Designing a minibinder for 2,4-dihydroxyhept-2-ene-1,7-dioic acid aldolase

The target, from Betaproteobacteria, has this sequence: MPVSQYPQHSSVTLPNADKVLYKLSKHFALKVPVEFDDSNSRVQFPAGNCEIQREGDLLRLQCSADSKEKLAQVIRIVDHHLALMARNPELRISWTDA

The starting binder, the first working design, is: MRLRELKEEGKRLLREVIRRPNLSEEEREIIKFPASFLDGDPEFFTREDIIFFLEMFIRMLKRILANQ

A model of the two together, with the target as the first chain:
Amino acid sequence: MPVSQYPQHSSVTLPNADKVLYKLSKHFALKVPVEFDDSNSRVQFPAGNCEIQREGDLLRLQCSADSKEKLAQVIRIVDHHLALMARNPELRISWTDA
Amino acid sequence: MRLRELKEEGKRLLREVIRRPNLSEEEREIIKFPASFLDGDPEFFTREDIIFFLEMFIRMLKRILANQ
């Protein structure tokens, strides 16, 4: 059977999103492969992947995995660490199926 | 000082957490990234960032221990 990809995406406007994206990318790069620049980050987790694009203070996030359970794991990791790097432990963002 | 104390407490709590046989795969994945702050001084984070990250990590470890 072909392996299906399950995507979800989100967006959020954050103060200092350039610094948040940099910190998030560097943080994940300590343990997993990351390719990033000032405006883009591509993160390869064991369970799936996440791509992030920045336009000023807006971040657009797209995660995918080959099962819904794995996708939920990726999203929880990204949600947790985004809140951490934004210095806002109350941060909540909404994820939408593609 | 504050940073050293947080690293020492984080290491102690992490040792307790990883001894738990019931630690889920998700829990193992989510703790491995902040554990990186225990062993390094990454120049791309400020001292205040690392203090905040370690405080949040310690709270998470305590929550895991309290629930198991």

All structures and outcomes here are computed predictions, and none has been measured in an experiment.

Which way does predicted binding move when the binder takes S36V, F45Y and D49W? Downward, and no reliable bound structure emerges. Originally, binder S36 grazes target L30 and K31, loop residue F45 rests against target K23, H27 and M85, and D49 forms salt bridges with target K23 and R87. Tryptophan cannot pair those charges, a plausible cost, though the replacements are not tested separately.

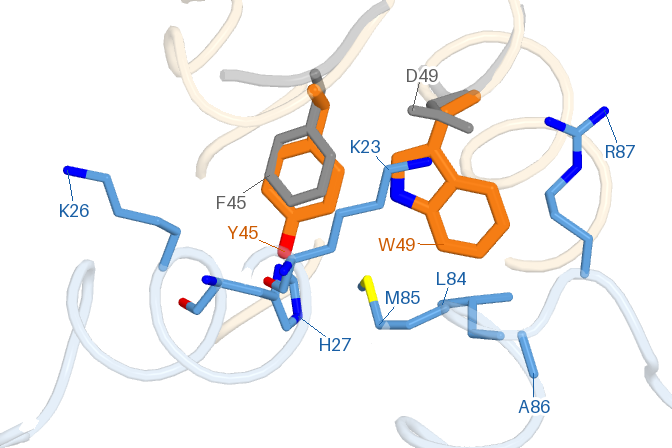
F45Y and D49W, overlaid on the earlier pose near target K23, H27, M85 and R87, with old side chains gray, new ones orange and target residues blue. Only one of the repeated predictions is pictured each time, with dashes for its possible hydrogen bonds; the discussion ignores those that don't recur across predictions.

Would E26R, F53N and M60N together hold the target more firmly than the working design? No, less firmly, the model predicts, and the binder's placement becomes uncertain. Binder E26 pairs with target R76, which an arginine would probably repel. The asparagines put polar groups where F53 covers target L84 and M85 and where M60 brushes target H80.

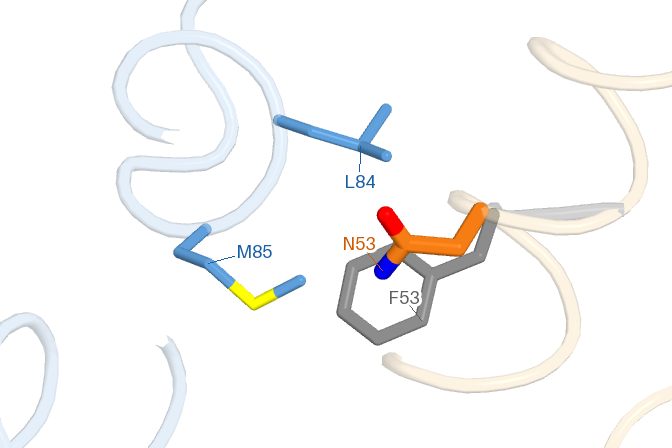
F53N, overlaid on the earlier pose beside target L84 and M85.

Is the S36N, F44I, F45T variant a stronger binder? No, it is predicted to be weaker, with no trustworthy pose. Binder S36 contributes little contact, but loop residue F44 lies against target Y22, K26 and L30, and F45 against target K23, H27 and M85. Shrinking both rings at once may leave too little surface to seat the loop.

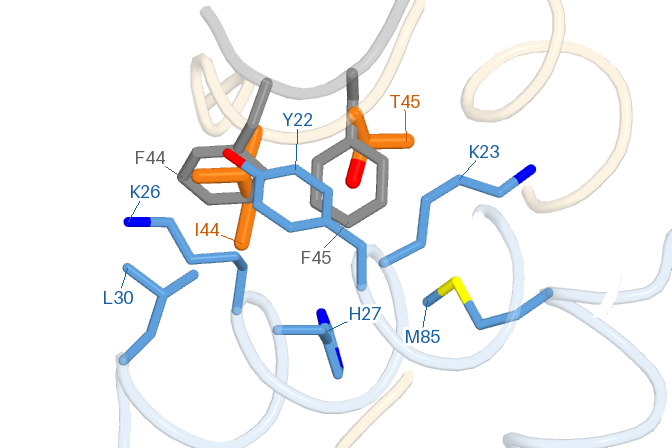
F44I and F45T near target Y22, K23, K26, H27, L30 and M85.

Is the F44E, E48A, F53W variant a poorer binder than the working design? Yes, it is modelled as poorer, and its position on the target is unresolved. Binder E48 only skims target R87, so the other replacements are likelier suspects. Glutamate strips the ring from position 44, while tryptophan may crowd target L84 and M85.

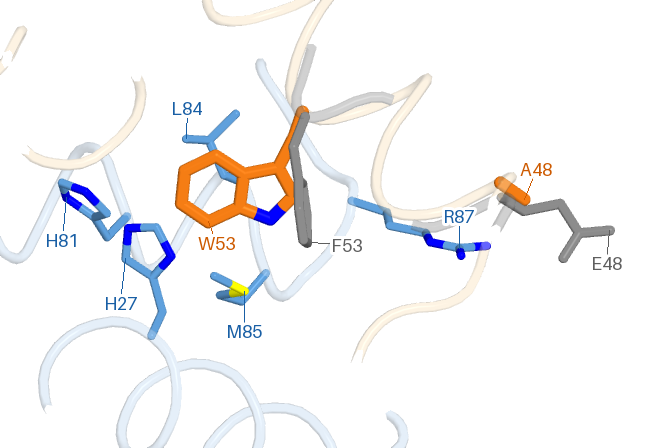
F53W and E48A near target H81, L84, M85 and R87.

Is F33I expected to increase affinity? No, a decrease is expected, and the model cannot place the binder with confidence. From the binder's second helix, F33 reaches target H27, F28, K31, V32, F45, I77 and H81. Isoleucine is hydrophobic too, but shorter and branched, so it probably fills less of this pocket, which this design seems unable to afford.

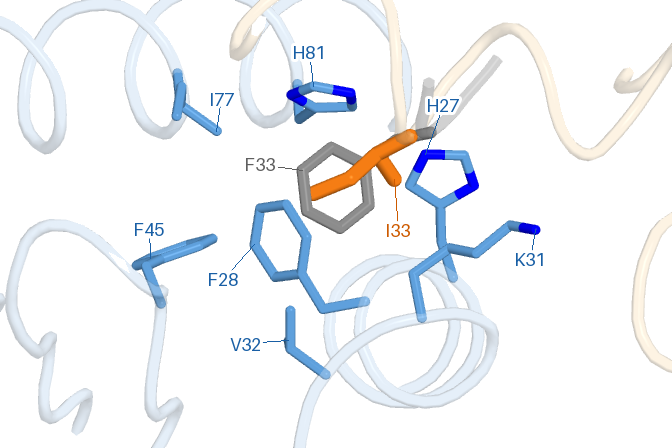
F33I among target H27, F28, K31, V32, F45, I77 and H81.

Does the E29M variant bind less well than the working design? No, about as well, by prediction. In the second helix, binder E29 hardly meets target P46 and I77, whereas methionine settles against both. Binder K32 gains contact with target K31, but F33 loses target I77, perhaps offsetting the gains. The starting binder remains the working design.

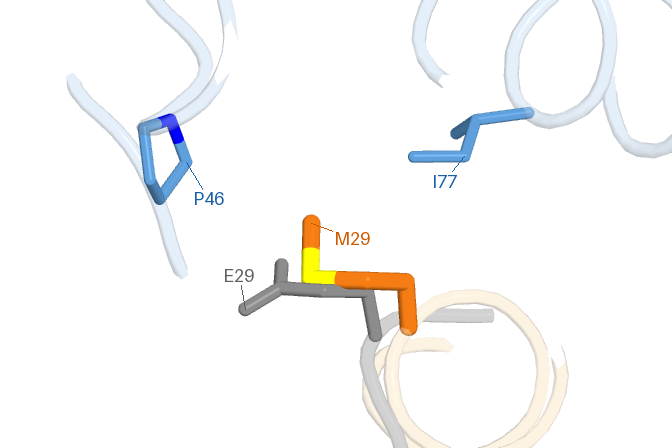
E29M beside target P46 and I77.

In which direction does F52Y shift predicted binding? Upward: it improves. In the binder's third helix, tyrosine keeps the ring's contacts with target L84 and R87 and gives up P89. Binder I30 now meets target I77, and E48 gains a backbone hydrogen bond with target R87. A hydroxyl may suit this partly polar edge, though the benefit could be indirect. This becomes the working design.

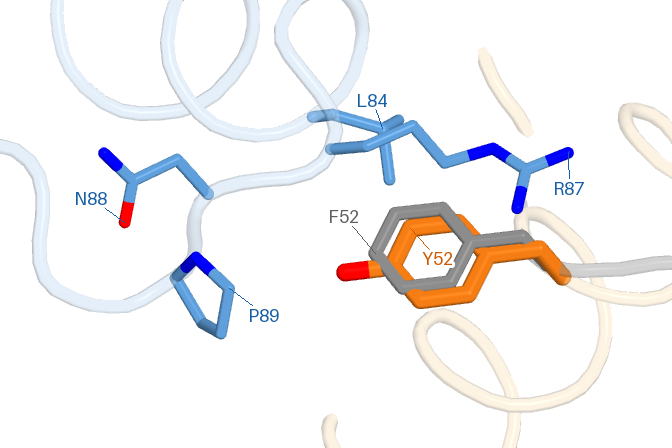
F52Y near target L84, R87, N88 and P89.

Do K32A, P34D and F44Y leave the target more firmly bound? Yes, far more firmly, according to the model. Binder P34 simply rests on target H81, whereas aspartate keeps that contact and hydrogen-bonds to target H27, H80 and H81. Removing proline may also steady the second helix. Binder A32 eases away from target K31, Y44 stays on target Y22 and K26, and F37 gains target L84 as F33 loses target H27.

The histidine bonds are an attractive explanation, but no variant isolates P34D. All three replacements are carried forward.

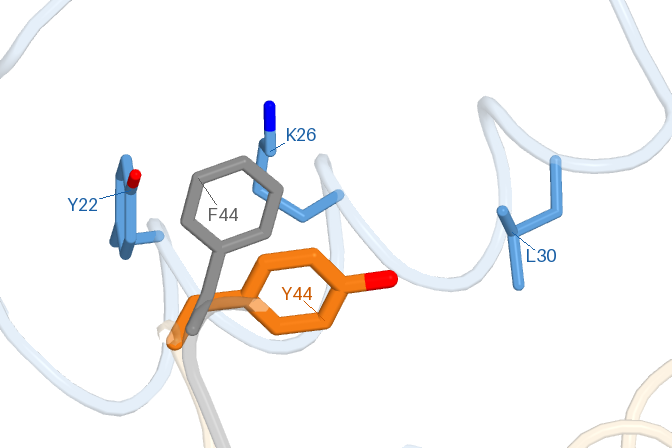
F44Y beside target Y22, K26 and L30.

Is the E26D, E29M, S36T variant a stronger binder? Yes, it is predicted to be stronger. The shorter binder D26 keeps the salt bridge to target R76 and adds packing against Q73 and I77. Binder T36, with its extra methyl group, settles on target L30, and F33 regains target H27. M29 touches target P46 and I77, as E29 already does in the working design. E29M alone was neutral earlier, so the gain may come from its partners or the combination. All three are kept.

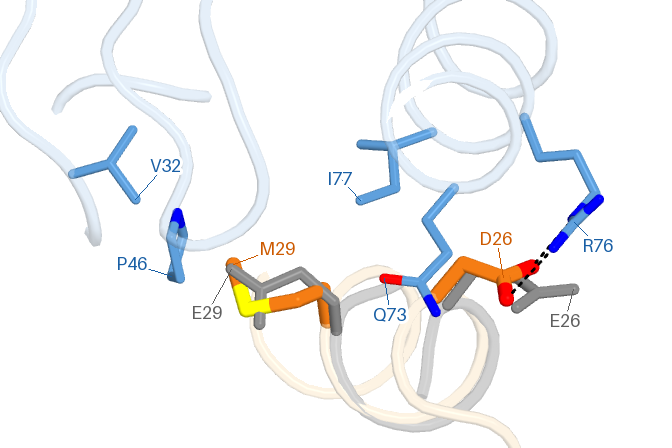
E26D and E29M near target P46, Q73, R76 and I77.

Does F33I make the present working design a poorer binder? No, the two are modelled as about equivalent. Isoleucine retains target H27, F28, K31 and H81 but loses V32, F45, I77 and the backbone hydrogen bond to H27. Binder T36 picks up target K31. The same replacement hurt the starting binder, so the contacts added since may make the ring less critical. The working design keeps F33.

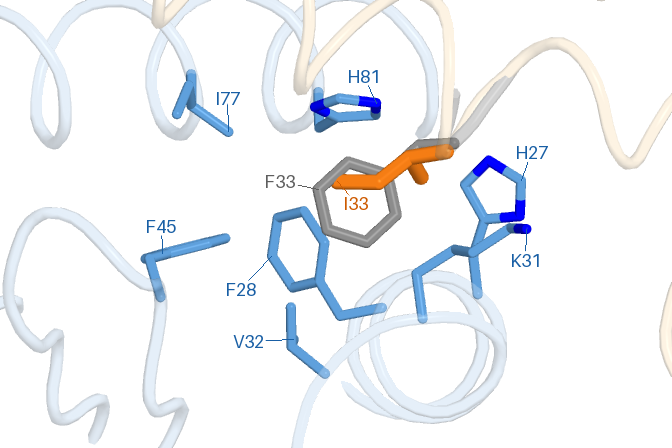
F33I in the pocket of target H27, F28, K31, V32, F45, I77 and H81.

Is E48D expected to raise affinity? No, essentially no change is expected. In the third helix, binder E48 now forms a salt bridge with target R87, and the shorter aspartate has a backbone hydrogen bond there instead. That bridge seems dispensable, perhaps because binder D49 also pairs with the arginine. E48 stays.

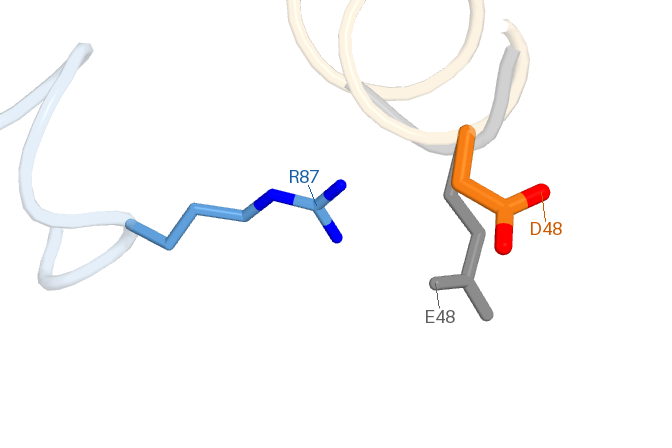
E48D beside target R87.

Does the D34S, F37P, F45Y variant bind less well than the working design? Yes, far less well in the prediction. Binder S34 still hydrogen-bonds to target H80 and H81 but loses H27. P37 gives up the ring's hold on target H27 and L84 and may distort the second helix. Y45 trades packing on target K23 and M85 for a hydrogen bond to H27. Binder D26 and I30 also slip off target I77, suggesting a wider disturbance that new contacts from A32 and Y44 do not repay. The variant is set aside.

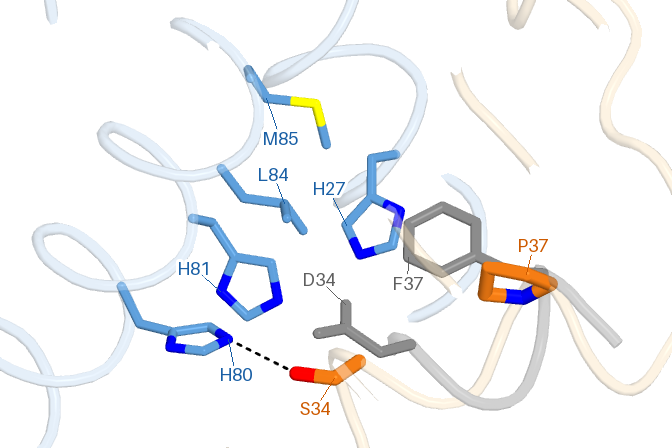
D34S and F37P near target H27, H80, H81 and L84.

Which way do A32N, F33Y and D49N move predicted binding? Downward: it deteriorates. Binder N32 gains a hydrogen bond to target K31, and Y33 keeps most of the pocket, although it stops packing on target H27. Neutral N49 loses the salt bridges to target K23 and R87, and binder D26 and M29 shed some packing. The missing charge is a plausible cause, as is a hydroxyl in a largely hydrophobic pocket. None of these is kept.

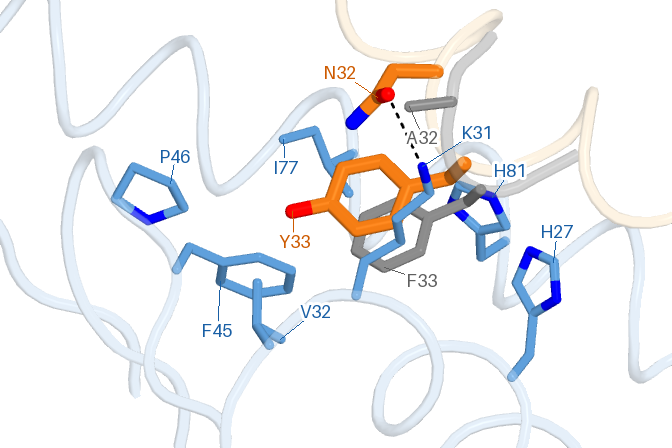
F33Y and A32N near target H27, K31, V32, F45, I77 and H81.

Would D34N, E48M and F53M give a firmer hold on the target? No, a looser one is predicted. Although similar to aspartate in size, binder N34 makes none of its hydrogen bonds to target H27, H80 and H81. M48 loses the salt bridge to target R87, M53 still covers target L84 and M85, and binder F37 leaves L84. Because E48D gives up the same bridge harmlessly, suspicion falls more on position 34, though M53 may contribute. The working design stands.

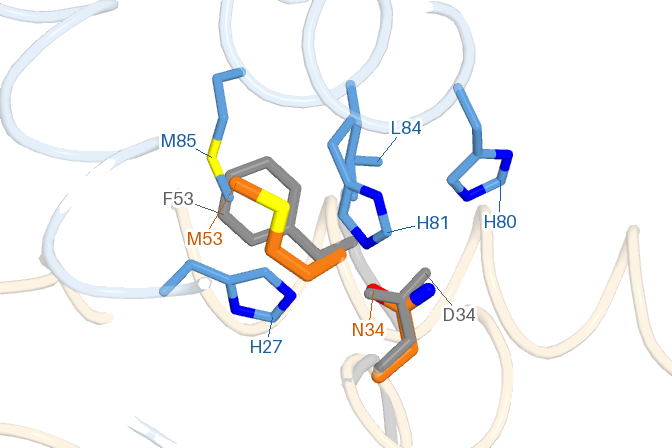
D34N and F53M near target H27, H80, H81, L84 and M85.

Is the F45V variant a stronger binder? No, it is predicted to bind about as well. Valine in the binder's loop keeps target K23 but no longer reaches M85, and binder F37 and E48 lose their links to target L84 and R87, respectively. Neighboring Y44 may compensate by packing on target H27 and L30 and hydrogen-bonding to H27. The binder keeps F45.

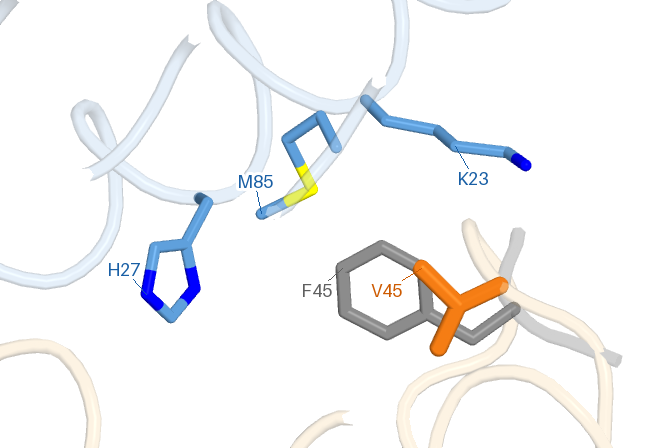
F45V near target K23, H27 and M85.

Is the D26G, M29F, I30L variant a poorer binder than the working design? Yes, it is modelled as far poorer. Binder G26 loses the salt bridge to target R76 and the packing on Q73 and I77, and glycine tends to loosen helices. F29 adds contact with target F45, but L30 in the binder loses target H81. Binder F33 and D34 also shed packing. Losing the aspartate may matter most, though it is not tested alone, and the variant is dropped.

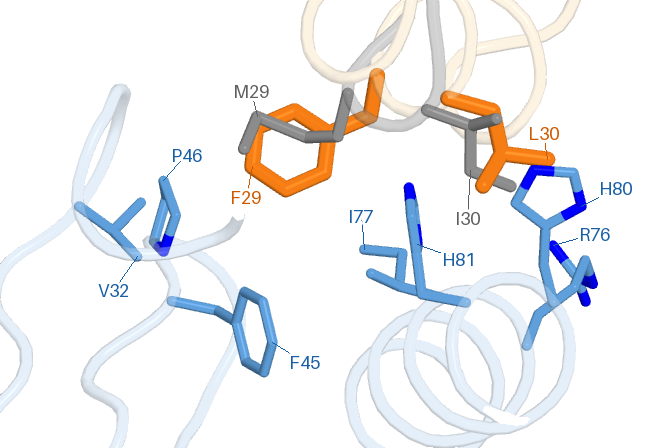
I30L and M29F near target F45, P46, I77, H80 and H81.

The best design overall carries E26D, E29M, K32A, P34D, S36T, F44Y and F52Y. It has a confidently modelled interface and is predicted to bind far better than the starting binder. Its sequence is: MRLRELKEEGKRLLREVIRRPNLSEDERMIIAFDATFLDGDPEYFTREDIIYFLEMFIRMLKRILANQ

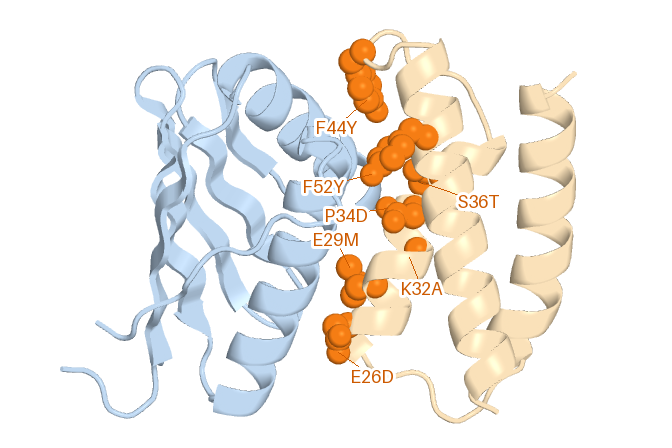
The final complex, with the target pale blue, the binder pale orange and side chains that differ from the start as orange spheres.

For this target, the predictions favor a hydrophobic contact surface supported by well-placed acids. In the binder's second helix, they favor aspartate at 34 facing target H27, H80 and H81, and aspartate at 26 facing target R76. Nonpolar M29, I30 and F33 cover the surface around target I77, T36 meets target L30, and F37 spans target H27 and L84. Phenylalanine is the safer choice at 33, since isoleucine is tolerated only in the improved design.

In the loop, the predictions favor an aromatic ring at 44 against target Y22 and K26, while 45 accepts phenylalanine or valine. In the third helix, they favor an acid at 49 between target K23 and R87, tyrosine at 52, and hydrophobic F53 and M56 over target L84. Either acid serves at 48.

The predictions argue against removing the negative charge at 26, 34 or 49, placing proline at 37, putting a polar residue at 53, or shrinking both loop rings together. These cautions come from variants with several replacements, so each remains an inference.